# Tuning an antibody against a spider DUF4367 protein

The target was a DUF4367 domain-containing protein from the spider Araneus ventricosus, and the sequence used may be just one domain of it. The site lay near its C-terminus, where two helical stretches and the loop between them mixed hydrophobic side chains with charged ones.

Target sequence: MDISIEKLNANNYSTWKEDDKVVLREKGSWRIITEEEKVPNKLSGIEGEEVRTYQKLLKDYNLRKDRAYSVIYLSSEKEYRLLIAGIEDPVKAWKILEDVM

The binder was an antibody Fv, which began as follows: VH: EVQLVESGGGLVQPGGSLRLSCAASGFSADSIFAHWVRQAPGKGLEWVAYINLKNGRTSYADSVKGRFTISADTSKNTAYLQMNSLRAEDTAVYYCARNGNIYILAAAYWGQGTLVTVSS VL: DIQMTQSPSSLSASVGDRVTITCRASQSIDILLAWYQQKPGKAPKLLIYSATTLQSGVPSRFSGSRSGTDFTLTISSLQPEDFATYYCQQYWDYPLTFGQGTKVEIK

Computed backbone of the complex, before any changes:
């Protein structure tokens, strides 16, 4: 389901921030942005099924992290996209916008 | 024309205090990070402190925490570095620097520097 | 703290030479690396930000590149005005940190 919000511009950071949190929560990505959800740990000595379970959790985490970046980027007007363009880490991208806005 | 001008450097005894000023002109509202960076004679660059001019957040290098305070008066377009409990190792040229704009977070504008000498 | 290891510490080169300076970060800093040029008695001058983006007014003979945590400043054809000390700087996280510098001298 598409969720439409006003794109980040010079005048709407407070509203955009709250709307973007809602989109990020819907994508399962908000706790990655706040760093409350950490990258899955590979426990030492695991093998077989446990390794496959770890790999699945890591893939899911990485997908939701990539989605977080996409949400932030696509919900921003061009000048704010340019600010974060090329940055790989959505947590850093969010922090940059918070620091600038 | 964008300009940063440092002042307030000089000779001071160990344990003394000094206040540096950085007068800014010609900056866009988007240039919101102000930094102090120092360079000891014949040495490399060392970041000292920053202030976010929009919200007042600060951070300091461990070598100066508790002794130095960065502040700003936006009505005067001036940033300050209050340096207390000065030590010989604080001897350096002190530069103020500012980011370019929202697209350039790196320090794009630098003042000429002001020399601080801490000597017994 | 993020350590920036810059090499070489110095080099001698002739006008027209291709010059390469490298900088390694002790952890991921994404693209948040800048290159500065500093001449004696002068303030640093920003050359490159975001690892590869040329600052306005900087000649195109300067370029930056990134491979993981390894960053490179290249001067494709050294000019007389390029004899200076060069610094990399990460601005990923506080404290901000510089490499120790590379002095480029005339041979």
């Amino acid at each position: 389901m598409d969720i439409s919000i006003e794109k980040l511009n010079a005048n709407n950071y407070s509203t955009w921030k709250e709307d973007d949190k809602v989109v990020l929560r819907e994508k399962g990505s908000w706790r990655i942005i706040t760093e409350e959800e950490k990258v899955p740990n590979k426990l030492s000595g695991i093998e077989g099924e446990e390794v496959r379970t770890y790999q699945k959790l890591l893939k899911d985490y990485n997908l939701r992290k990539d989605r977080a970046y996409s949400v932030i980027y696509l919900s921003s007007e061009k000048e704010y996209r340019l600010l974060i363009a090329g940055i790989e880490d959505p947590v850093k991208a969010w922090k940059i916008l918070e620091d600038v806005m | 024309e964008v300009q940063l001008v440092e002042s307030g450097g000089g000779l001071v005894q160990p344990g003394g205090s000094l206040r540096l000023s950085c007068a800014a002109s010609g900056f866009s509202a988007d240039s919101i990070f102000a930094h102090w960076v120092r360079q000891a004679p014949g040495k490399g660059l060392e970041w000292v402190a920053y202030i976010n001019l929009k919200n007042g957040r600060t951070s300091y290098a461990d070598s100066v925490k508790g002794r130095f305070t960065i502040s700003a008066d936006t009505s005067k377009n001036t940033a300050y570095l209050q340096m207390n409990s000065l030590r010989a190792e604080d001897t350096a040229v002190y530069y103020c620097a500012r980011n370019g704009n929202i697209y350039i977070l790196a320090a794009a504008y630098w003042g000429q520097g002001t020399l601080v000498t801490v000597s017994s | 703290d993020i350590q920036m290891t810059q090499s070489p510490s110095s080099l001698s080169a002739s006008v027209g030479d291709r010059v390469t300076i490298t900088c390694r970060a002790s952890q991921s800093i994404d693209i948040l690396l800048a290159w500065y040029q500093q001449k004696p008695g002068k303030a640093p001058k920003l050359l490159i930000y975001s690892a590869t983006t040329l600052q306005s007014g900087v000649p195109s003979r300067f370029s930056g590149s990134r491979s993981g945590t390894d960053f490179t400043l290249t001067i494709s054809s050294l000019q007389p005005e390029d004899f200076a000390t060069y610094y990399c700087q990460q601005y990923w996280d506080y404290p901000l940190t510089f490499g120790q510098g590379t002095k480029v001298e005339i041979k």

Every structure and outcome here came from a model's prediction, and none from an experiment. The prefixes H: and L: mark the antibody's heavy and light chains, and residues without a prefix belong to the target. Numbering runs sequentially along each chain, not by an antibody scheme. Each round mutated the best design so far, called the reference, and was compared with it.

## Round 1: H:asparagine 55 to serine, L:tryptophan 92 to tyrosine

H:Asn55, in CDR-H2, had no lasting contact with the target. L:Trp92, in CDR-L3, lay against Asp89 and Lys92 and made a backbone hydrogen bond with the latter.

The variant ranked higher and became the reference. The tyrosine kept its interactions with Lys92 but left Asp89, and the serine stayed clear of the target. L:Leu32 gained Ile87, while H:Lys54 lost a hydrogen bond to Val100. These shifts gave no clear explanation for the gain.

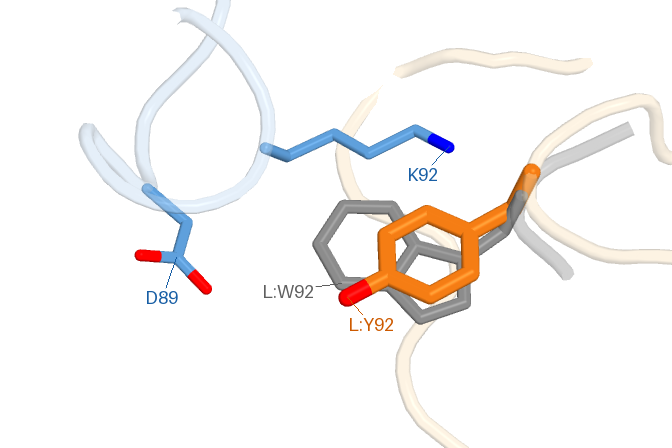
L:tryptophan 92 to tyrosine, with the old side chain in gray, the new one in orange, and target residues Asp89 and Lys92 in blue. Throughout, dashed lines are the polar contacts of just the one model drawn; the text counts only contacts that most of the models share.

## Round 2: H:lysine 54 to arginine, L:aspartate 30 to arginine

H:Lys54 only grazed Val100 and Met101. L:Asp30, in CDR-L1, sat against Ile87 and Glu88 and hydrogen-bonded to the backbone of Glu88 and Asp89, despite sharing their negative charge.

Predicted binding was far weaker, and the model could not place the antibody reliably. A positive charge might seem ideal beside an acidic loop. But aspartate can accept hydrogen bonds from backbone NH groups and the arginine side chain cannot, which may have mattered more.

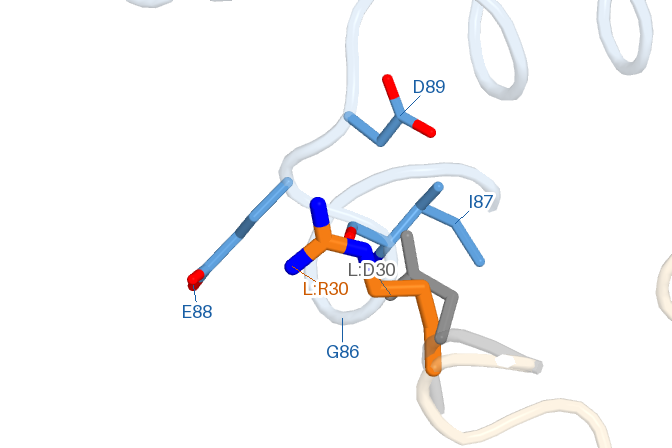
L:aspartate 30 to arginine, beside the target's Gly86 through Asp89.

## Round 3: H:leucine 105 to methionine, L:aspartate 30 to asparagine

Both mutations were conservative. H:Leu105, in CDR-H3, rested on the hydrophobic pair Leu83 and Ile96, and L:Asp30 held the loop backbone.

Computed binding went down sharply, again without a trustworthy pose. Neutral asparagine may have been too weak an acceptor, or flexible methionine a poor substitute for branched leucine.

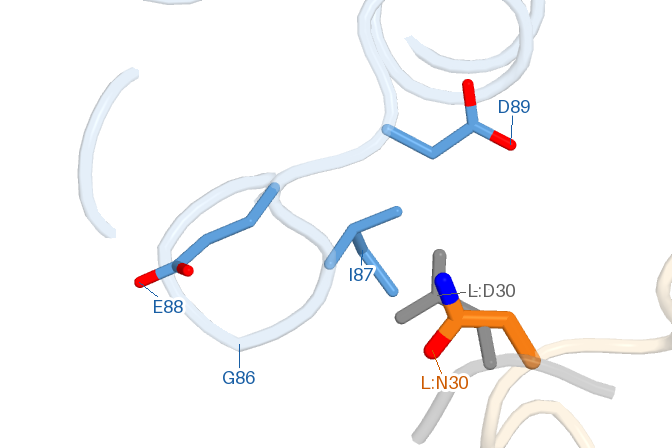
L:aspartate 30 to asparagine, with Gly86, Ile87, Glu88 and Asp89.

## Round 4: H:tyrosine 103 to isoleucine, L:isoleucine 31 to tyrosine

H:Tyr103 leaned on Glu79 and Leu82, and L:Ile31 covered Gly86 and Ile87.

The ranking hardly moved, so the reference stayed. H:Ile103 retained Leu82, L:Tyr31 merely brushed Gly86 and Glu88, and L:Leu32 lost Ile87. Both mutated positions seemed to have some latitude.

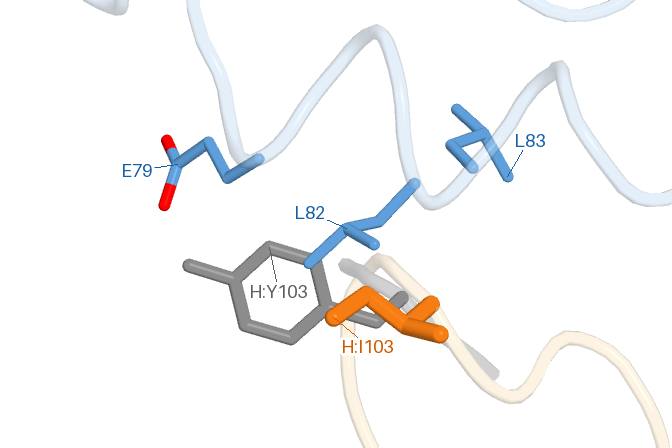
H:tyrosine 103 to isoleucine, near Glu79, Leu82 and Leu83.

## Round 5: L:tyrosine 92 to tryptophan, L:aspartate 93 to proline

L:Tyr92 touched and hydrogen-bonded to Lys92, while its neighbor L:Asp93 had no regular partner on the target.

Predicted binding was stronger, and both mutations were carried forward. The restored tryptophan sat differently than at the start, spanning Lys92, Lys95 and Ile96 and hydrogen-bonding to Asp99. An indole suits such a spot, offering a broad face to hydrocarbon and an NH to an acid. L:Leu32 moved onto Ile96, and H:Arg57 reached the Asp99 backbone. The proline made no contact, but may have shaped the loop to present the ring this way.

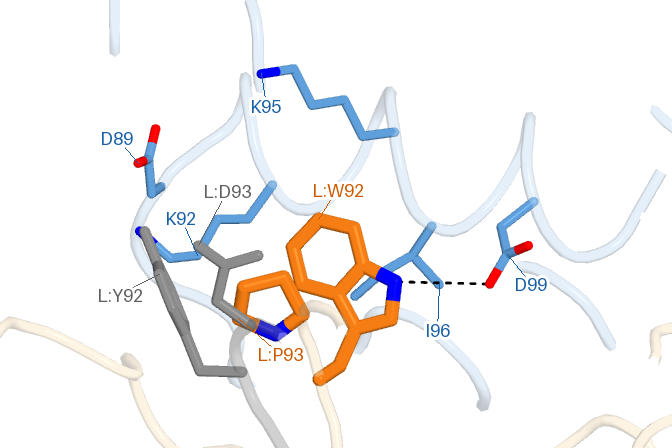
L:tyrosine 92 to tryptophan and L:aspartate 93 to proline, with Asp89, Lys92, Lys95, Ile96 and Asp99.

## Round 6: H:isoleucine 32 to proline, H:alanine 34 to methionine, H:tyrosine 50 to histidine

In CDR-H1, H:Ile32 contacted Val100 and H:Ala34 stood apart from the target. In CDR-H2, H:Tyr50 hydrogen-bonded to Asp99.

Computed binding went up, making this the new reference. Yet the proline only skimmed Val100, and neither other new residue engaged the target. H:Arg57 traded its salt bridge with Asp99 for a hydrogen bond to the Glu98 backbone. The contacts did not explain the gain, which may have come from better support of the loops.

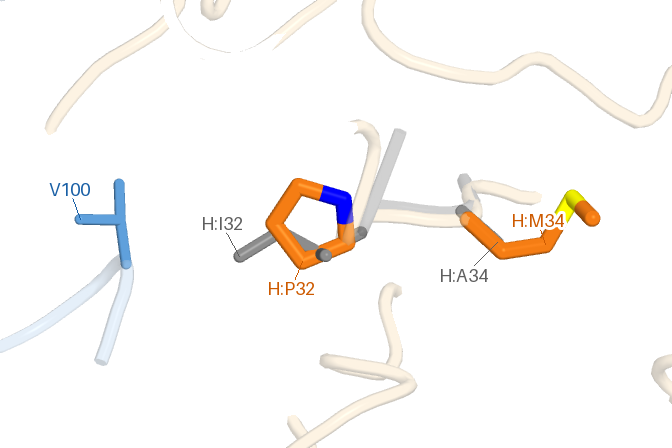
H:isoleucine 32 to proline and H:alanine 34 to methionine, shown with Val100.

## Round 7: H:serine 55 to asparagine, L:leucine 96 to glutamate

Neither H:Ser55 nor L:Leu96, in CDR-L3, was in regular contact with the target.

This pair was expected to hurt, and was dropped. The asparagine bonded to the Asp99 backbone and a few contacts formed elsewhere, but H:Arg57 lost its own bond to that backbone and H:Phe33 left Asp99. The asparagine may have displaced useful interactions. The glutamate found no target partner, and may have been costly where a hydrophobic residue had been.

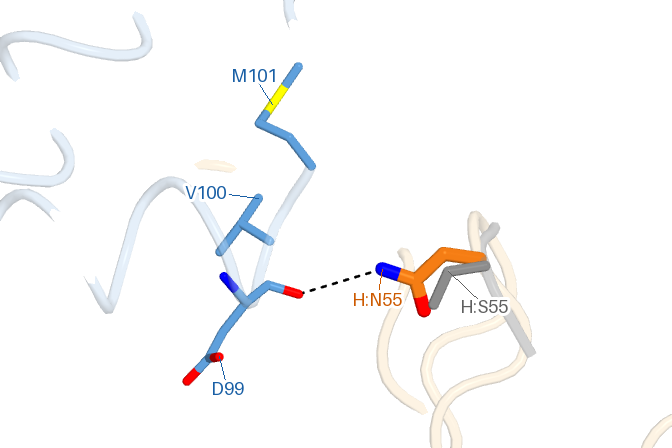
H:serine 55 to asparagine, beside Asp99, Val100 and Met101.

## Round 8: H:alanine 29 to serine, H:isoleucine 102 to leucine

H:Ala29 lay off the interface, and H:Ile102, in CDR-H3, rested against Glu79.

Predicted binding was essentially unchanged, and the reference stood. The serine made no contact. The leucine added Tyr80 while H:Leu105 lost Ile96, so gain and loss may have cancelled.

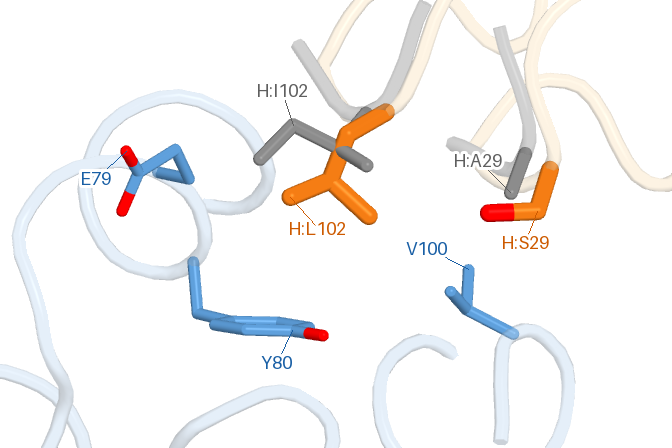
H:isoleucine 102 to leucine and H:alanine 29 to serine, with Glu79, Tyr80 and Val100.

## Round 9: H:serine 28 to threonine, H:serine 31 to alanine, H:isoleucine 102 to leucine

The two CDR-H1 serines had no lasting target contacts, and H:Ile102 still touched Glu79.

The variant ranked level with the reference and was not kept. Leucine now reached Val100 as well as Glu79 and Tyr80, but H:Leu105 again let go of Ile96. The other new residues stayed off the target. Leucine thus looked like an even swap.

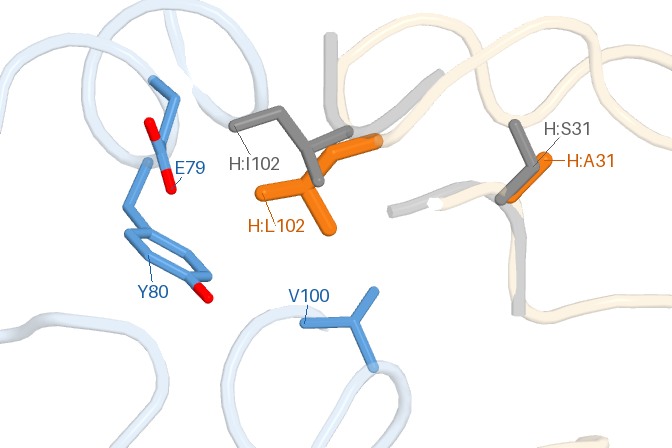
H:isoleucine 102 to leucine and H:serine 31 to alanine, with Glu79, Tyr80 and Val100.

## Round 10: H:isoleucine 102 to tryptophan, L:leucine 32 to glycine

One mutation enlarged H:Ile102, next to Glu79. The other removed the side chain of L:Leu32, which lay on Ile96.

The result ranked far lower, and its position on the target was uncertain. Tryptophan may have crowded the helix, or glycine may have uncovered Ile96 and loosened CDR-L1.

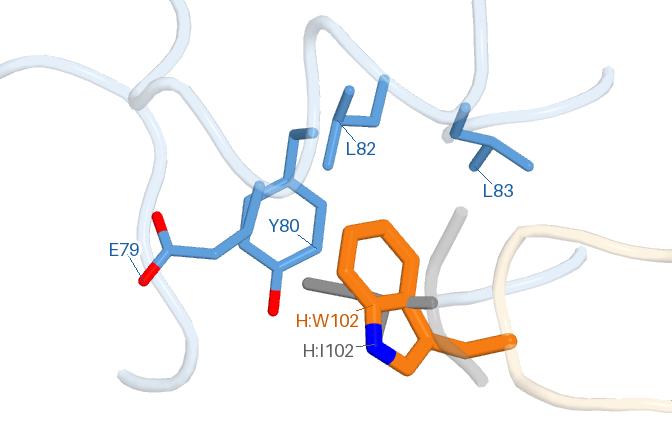
H:isoleucine 102 to tryptophan, among Glu79, Tyr80, Leu82 and Leu83.

## Round 11: H:asparagine 52 to glycine, H:isoleucine 102 to leucine, L:serine 28 to threonine

H:Asn52 hydrogen-bonded to the Asp99 backbone, H:Ile102 touched Glu79, and L:Ser28 just brushed Lys92.

Computed binding went down steeply. The leucine met Glu79, Tyr80 and Leu83, and the threonine made a backbone hydrogen bond with Lys92. However, the glycine could not keep the bond to Asp99. H:Arg57 lost its bond to that backbone too, and L:Asp30 lost Ile87 and its bond to Glu88. Since the leucine had been tolerated before, the glycine was the likeliest cause, though it was not tested alone.

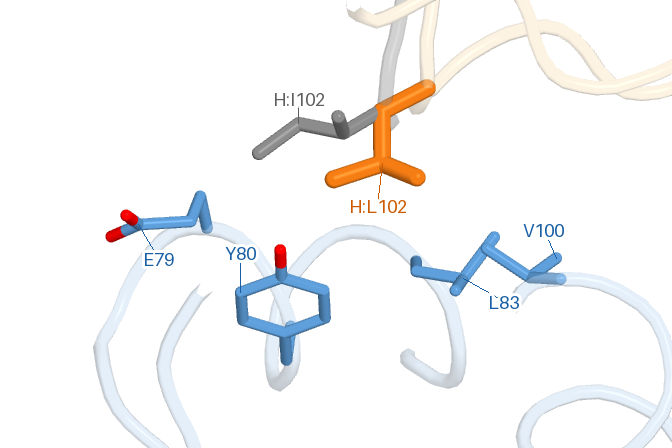
H:isoleucine 102 to leucine, with Glu79, Tyr80, Leu83 and Val100.

## Round 12: H:histidine 50 to tyrosine, H:serine 55 to asparagine

Both mutations restored starting residues in CDR-H2, where neither H:His50 nor H:Ser55 held on to the target.

Predicted binding was weaker, and the reference remained. The tyrosine did not recover its hydrogen bond. The asparagine again bonded to the Asp99 backbone, while L:Tyr94 lost its hold on Asp99. Together with rounds 1 and 7, this suggested that serine suited the position better, perhaps by leaving room around Asp99.

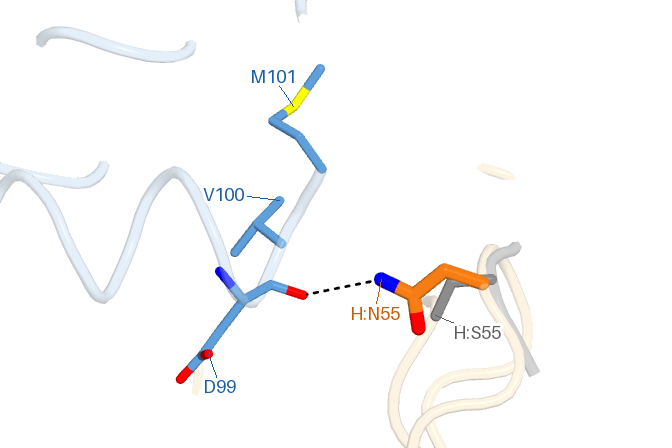
H:serine 55 to asparagine, near Asp99, Val100 and Met101.

## Round 13: L:isoleucine 31 to serine, L:tyrosine 94 to lysine

L:Ile31 covered Gly86 and Ile87. L:Tyr94 lay against Asp99 and hydrogen-bonded to it.

The pair was expected neither to help nor to hurt, and was set aside. The serine stayed on Gly86 with a main-chain hydrogen bond, but the lysine formed no salt bridge with Asp99. New contacts, from H:Leu105 to Val100 and from L:Ser28 to Lys92, may have made up the difference.

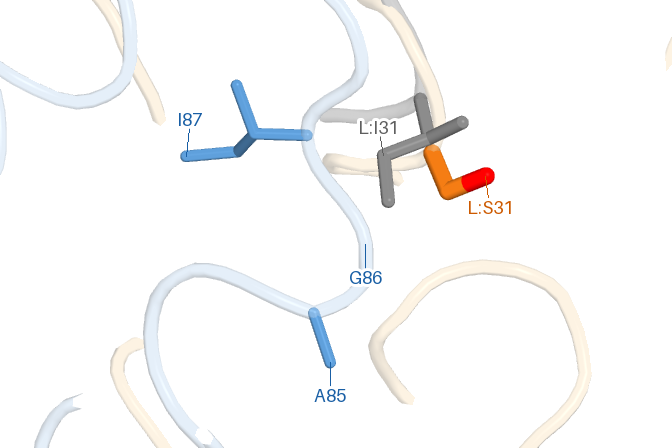
L:isoleucine 31 to serine, beside Ala85, Gly86 and Ile87.

## Round 14: H:phenylalanine 33 to threonine, L:aspartate 30 to proline, L:tryptophan 92 to phenylalanine

H:Phe33 covered Asp99 and Val100. L:Asp30 bonded to the loop backbone and touched Ile87, Glu88 and Lys92. L:Trp92 spanned Lys92, Lys95 and Ile96 and bonded to Asp99.

This variant ranked much lower, with no dependable pose. Threonine offered less surface, and neither proline nor phenylalanine has a side chain that forms hydrogen bonds. Any of these losses could have been responsible.

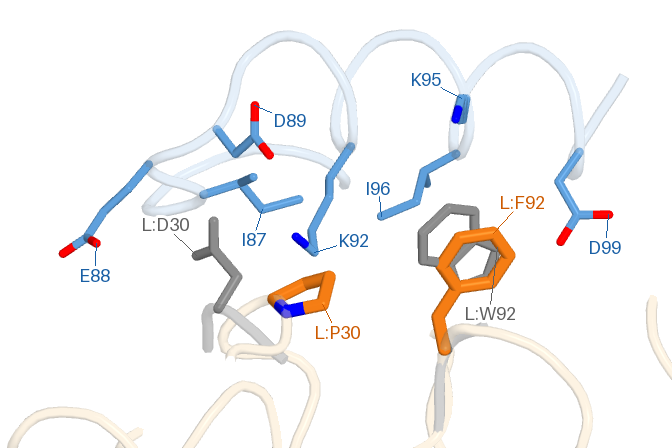
L:aspartate 30 to proline and L:tryptophan 92 to phenylalanine, overlaid on the reference's pose, with Ile87 through Asp89, Lys92, Lys95, Ile96 and Asp99.

## Round 15: H:isoleucine 102 to tyrosine, H:leucine 105 to glycine, L:leucine 32 to methionine

H:Ile102 touched Glu79, H:Leu105 bridged Leu83 and Ile96, and L:Leu32 also met Ile96.

The combination was expected to hurt badly, and the model settled on no reliable placement. Altering both leucines probably disrupted the hydrophobic cover over Ile96, though an aromatic ring at H:102 may also have been too bulky.

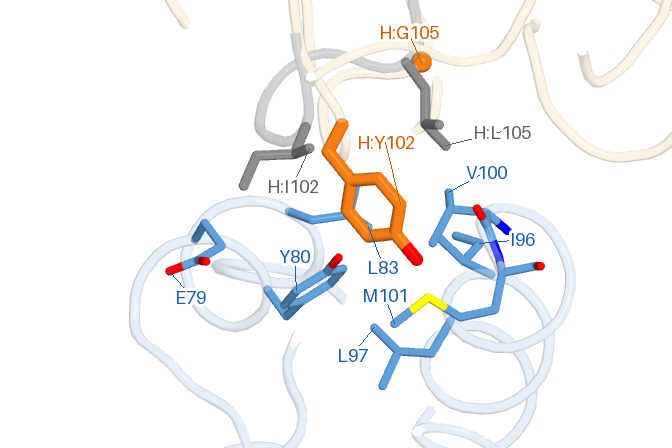
H:isoleucine 102 to tyrosine and H:leucine 105 to glycine, overlaid on the reference's pose, with Glu79, Tyr80, Leu83, Ile96 and Val100.

## Round 16: H:arginine 57 to lysine, H:tyrosine 103 to leucine

H:Arg57 hydrogen-bonded to the backbone of Glu98 and Asp99, and H:Tyr103 rested on Leu82.

Predicted binding was much weaker. The leucine kept Leu82, but the lysine only grazed Glu98, and contacts from H:Ile102, H:Leu105 and L:Tyr94 fell away. With isoleucine already tolerated at H:103, suspicion fell on the lysine. It kept the charge but lacked arginine's broad guanidinium group, which can bridge neighboring carbonyls.

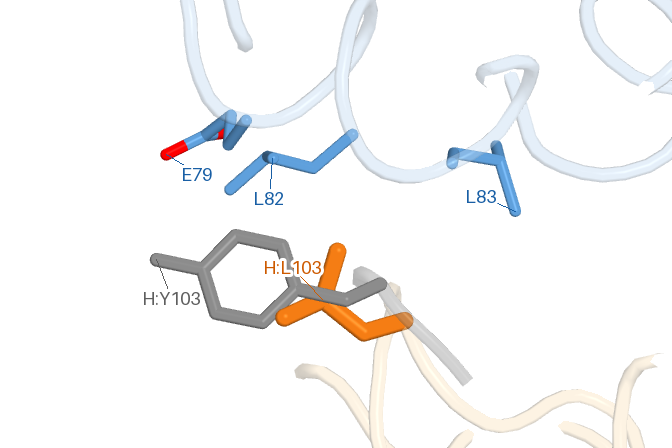
H:tyrosine 103 to leucine, near Glu79, Leu82 and Leu83.

## Round 17: L:isoleucine 29 to alanine, L:tyrosine 94 to proline

L:Ile29 lightly touched Lys92, and L:Tyr94 lay against Asp99 and bonded to it.

Computed binding held about steady, leaving the reference in place. The alanine made no contact and the proline only skimmed Asp99. H:Phe33 lost Asp99 and L:Ile31 left the loop, while H:Leu105 gained Val100 and L:Trp92 gained Ile87. As in round 13, the tyrosine appeared dispensable.

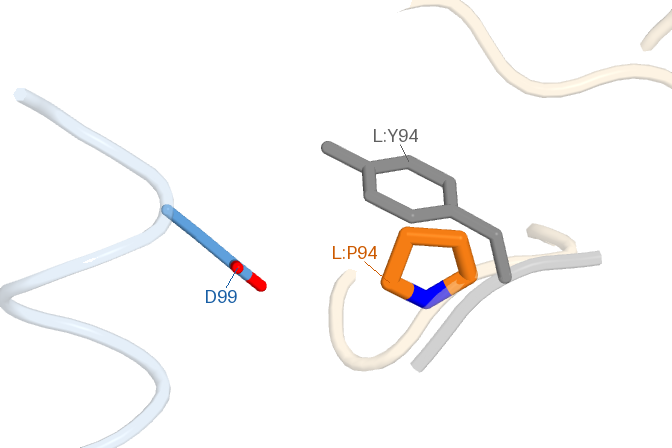
L:tyrosine 94 to proline, beside Asp99.

## The final design

The best design was the one from round 6: VH: EVQLVESGGGLVQPGGSLRLSCAASGFSADSPFMHWVRQAPGKGLEWVAHINLKSGRTSYADSVKGRFTISADTSKNTAYLQMNSLRAEDTAVYYCARNGNIYILAAAYWGQGTLVTVSS VL: DIQMTQSPSSLSASVGDRVTITCRASQSIDILLAWYQQKPGKAPKLLIYSATTLQSGVPSRFSGSRSGTDFTLTISSLQPEDFATYYCQQYWPYPLTFGQGTKVEIK

It ranked far higher than the start, with a confidently predicted interface. It differed by H:Pro32, H:Met34, H:His50, H:Ser55 and L:Pro93. None of these made a firm target contact, so they probably acted by positioning other residues.

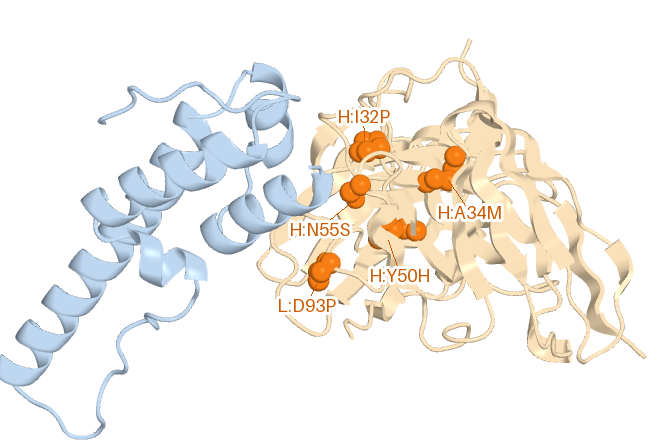
The final complex, with the target in pale blue, the antibody in pale orange, and side chains that differ from the start as orange spheres.

## What this target wants from a binder

Because the mutations always came in groups, each preference is an inference. The predictions favored short, acidic L:Asp30 against the backbone of Glu88 and Asp89, with framework L:Arg66 forming a salt bridge to Glu88. At the C-terminal end, they favored the hydrogen-bonding side chains of H:Asn52 and H:Arg57 against the backbone around Glu98 and Asp99.

Between those anchors, they favored hydrophobic cover: H:Leu105 over Leu83 and Ile96, L:Leu32 on Ile96, and aromatic H:Phe33 over Asp99 and Val100. L:Trp92, with proline beside it, suited the surface from Lys92 to Asp99. H:102 took isoleucine or leucine, while H:103, L:31 and L:94 were more forgiving.

The predictions argued against replacing L:Asp30, even to complement the target's charge, and against shortening H:Arg57 to lysine. They also disfavored variants with glycine at a contact position, an aromatic ring at H:102, or asparagine at H:55, despite the hydrogen bond it added.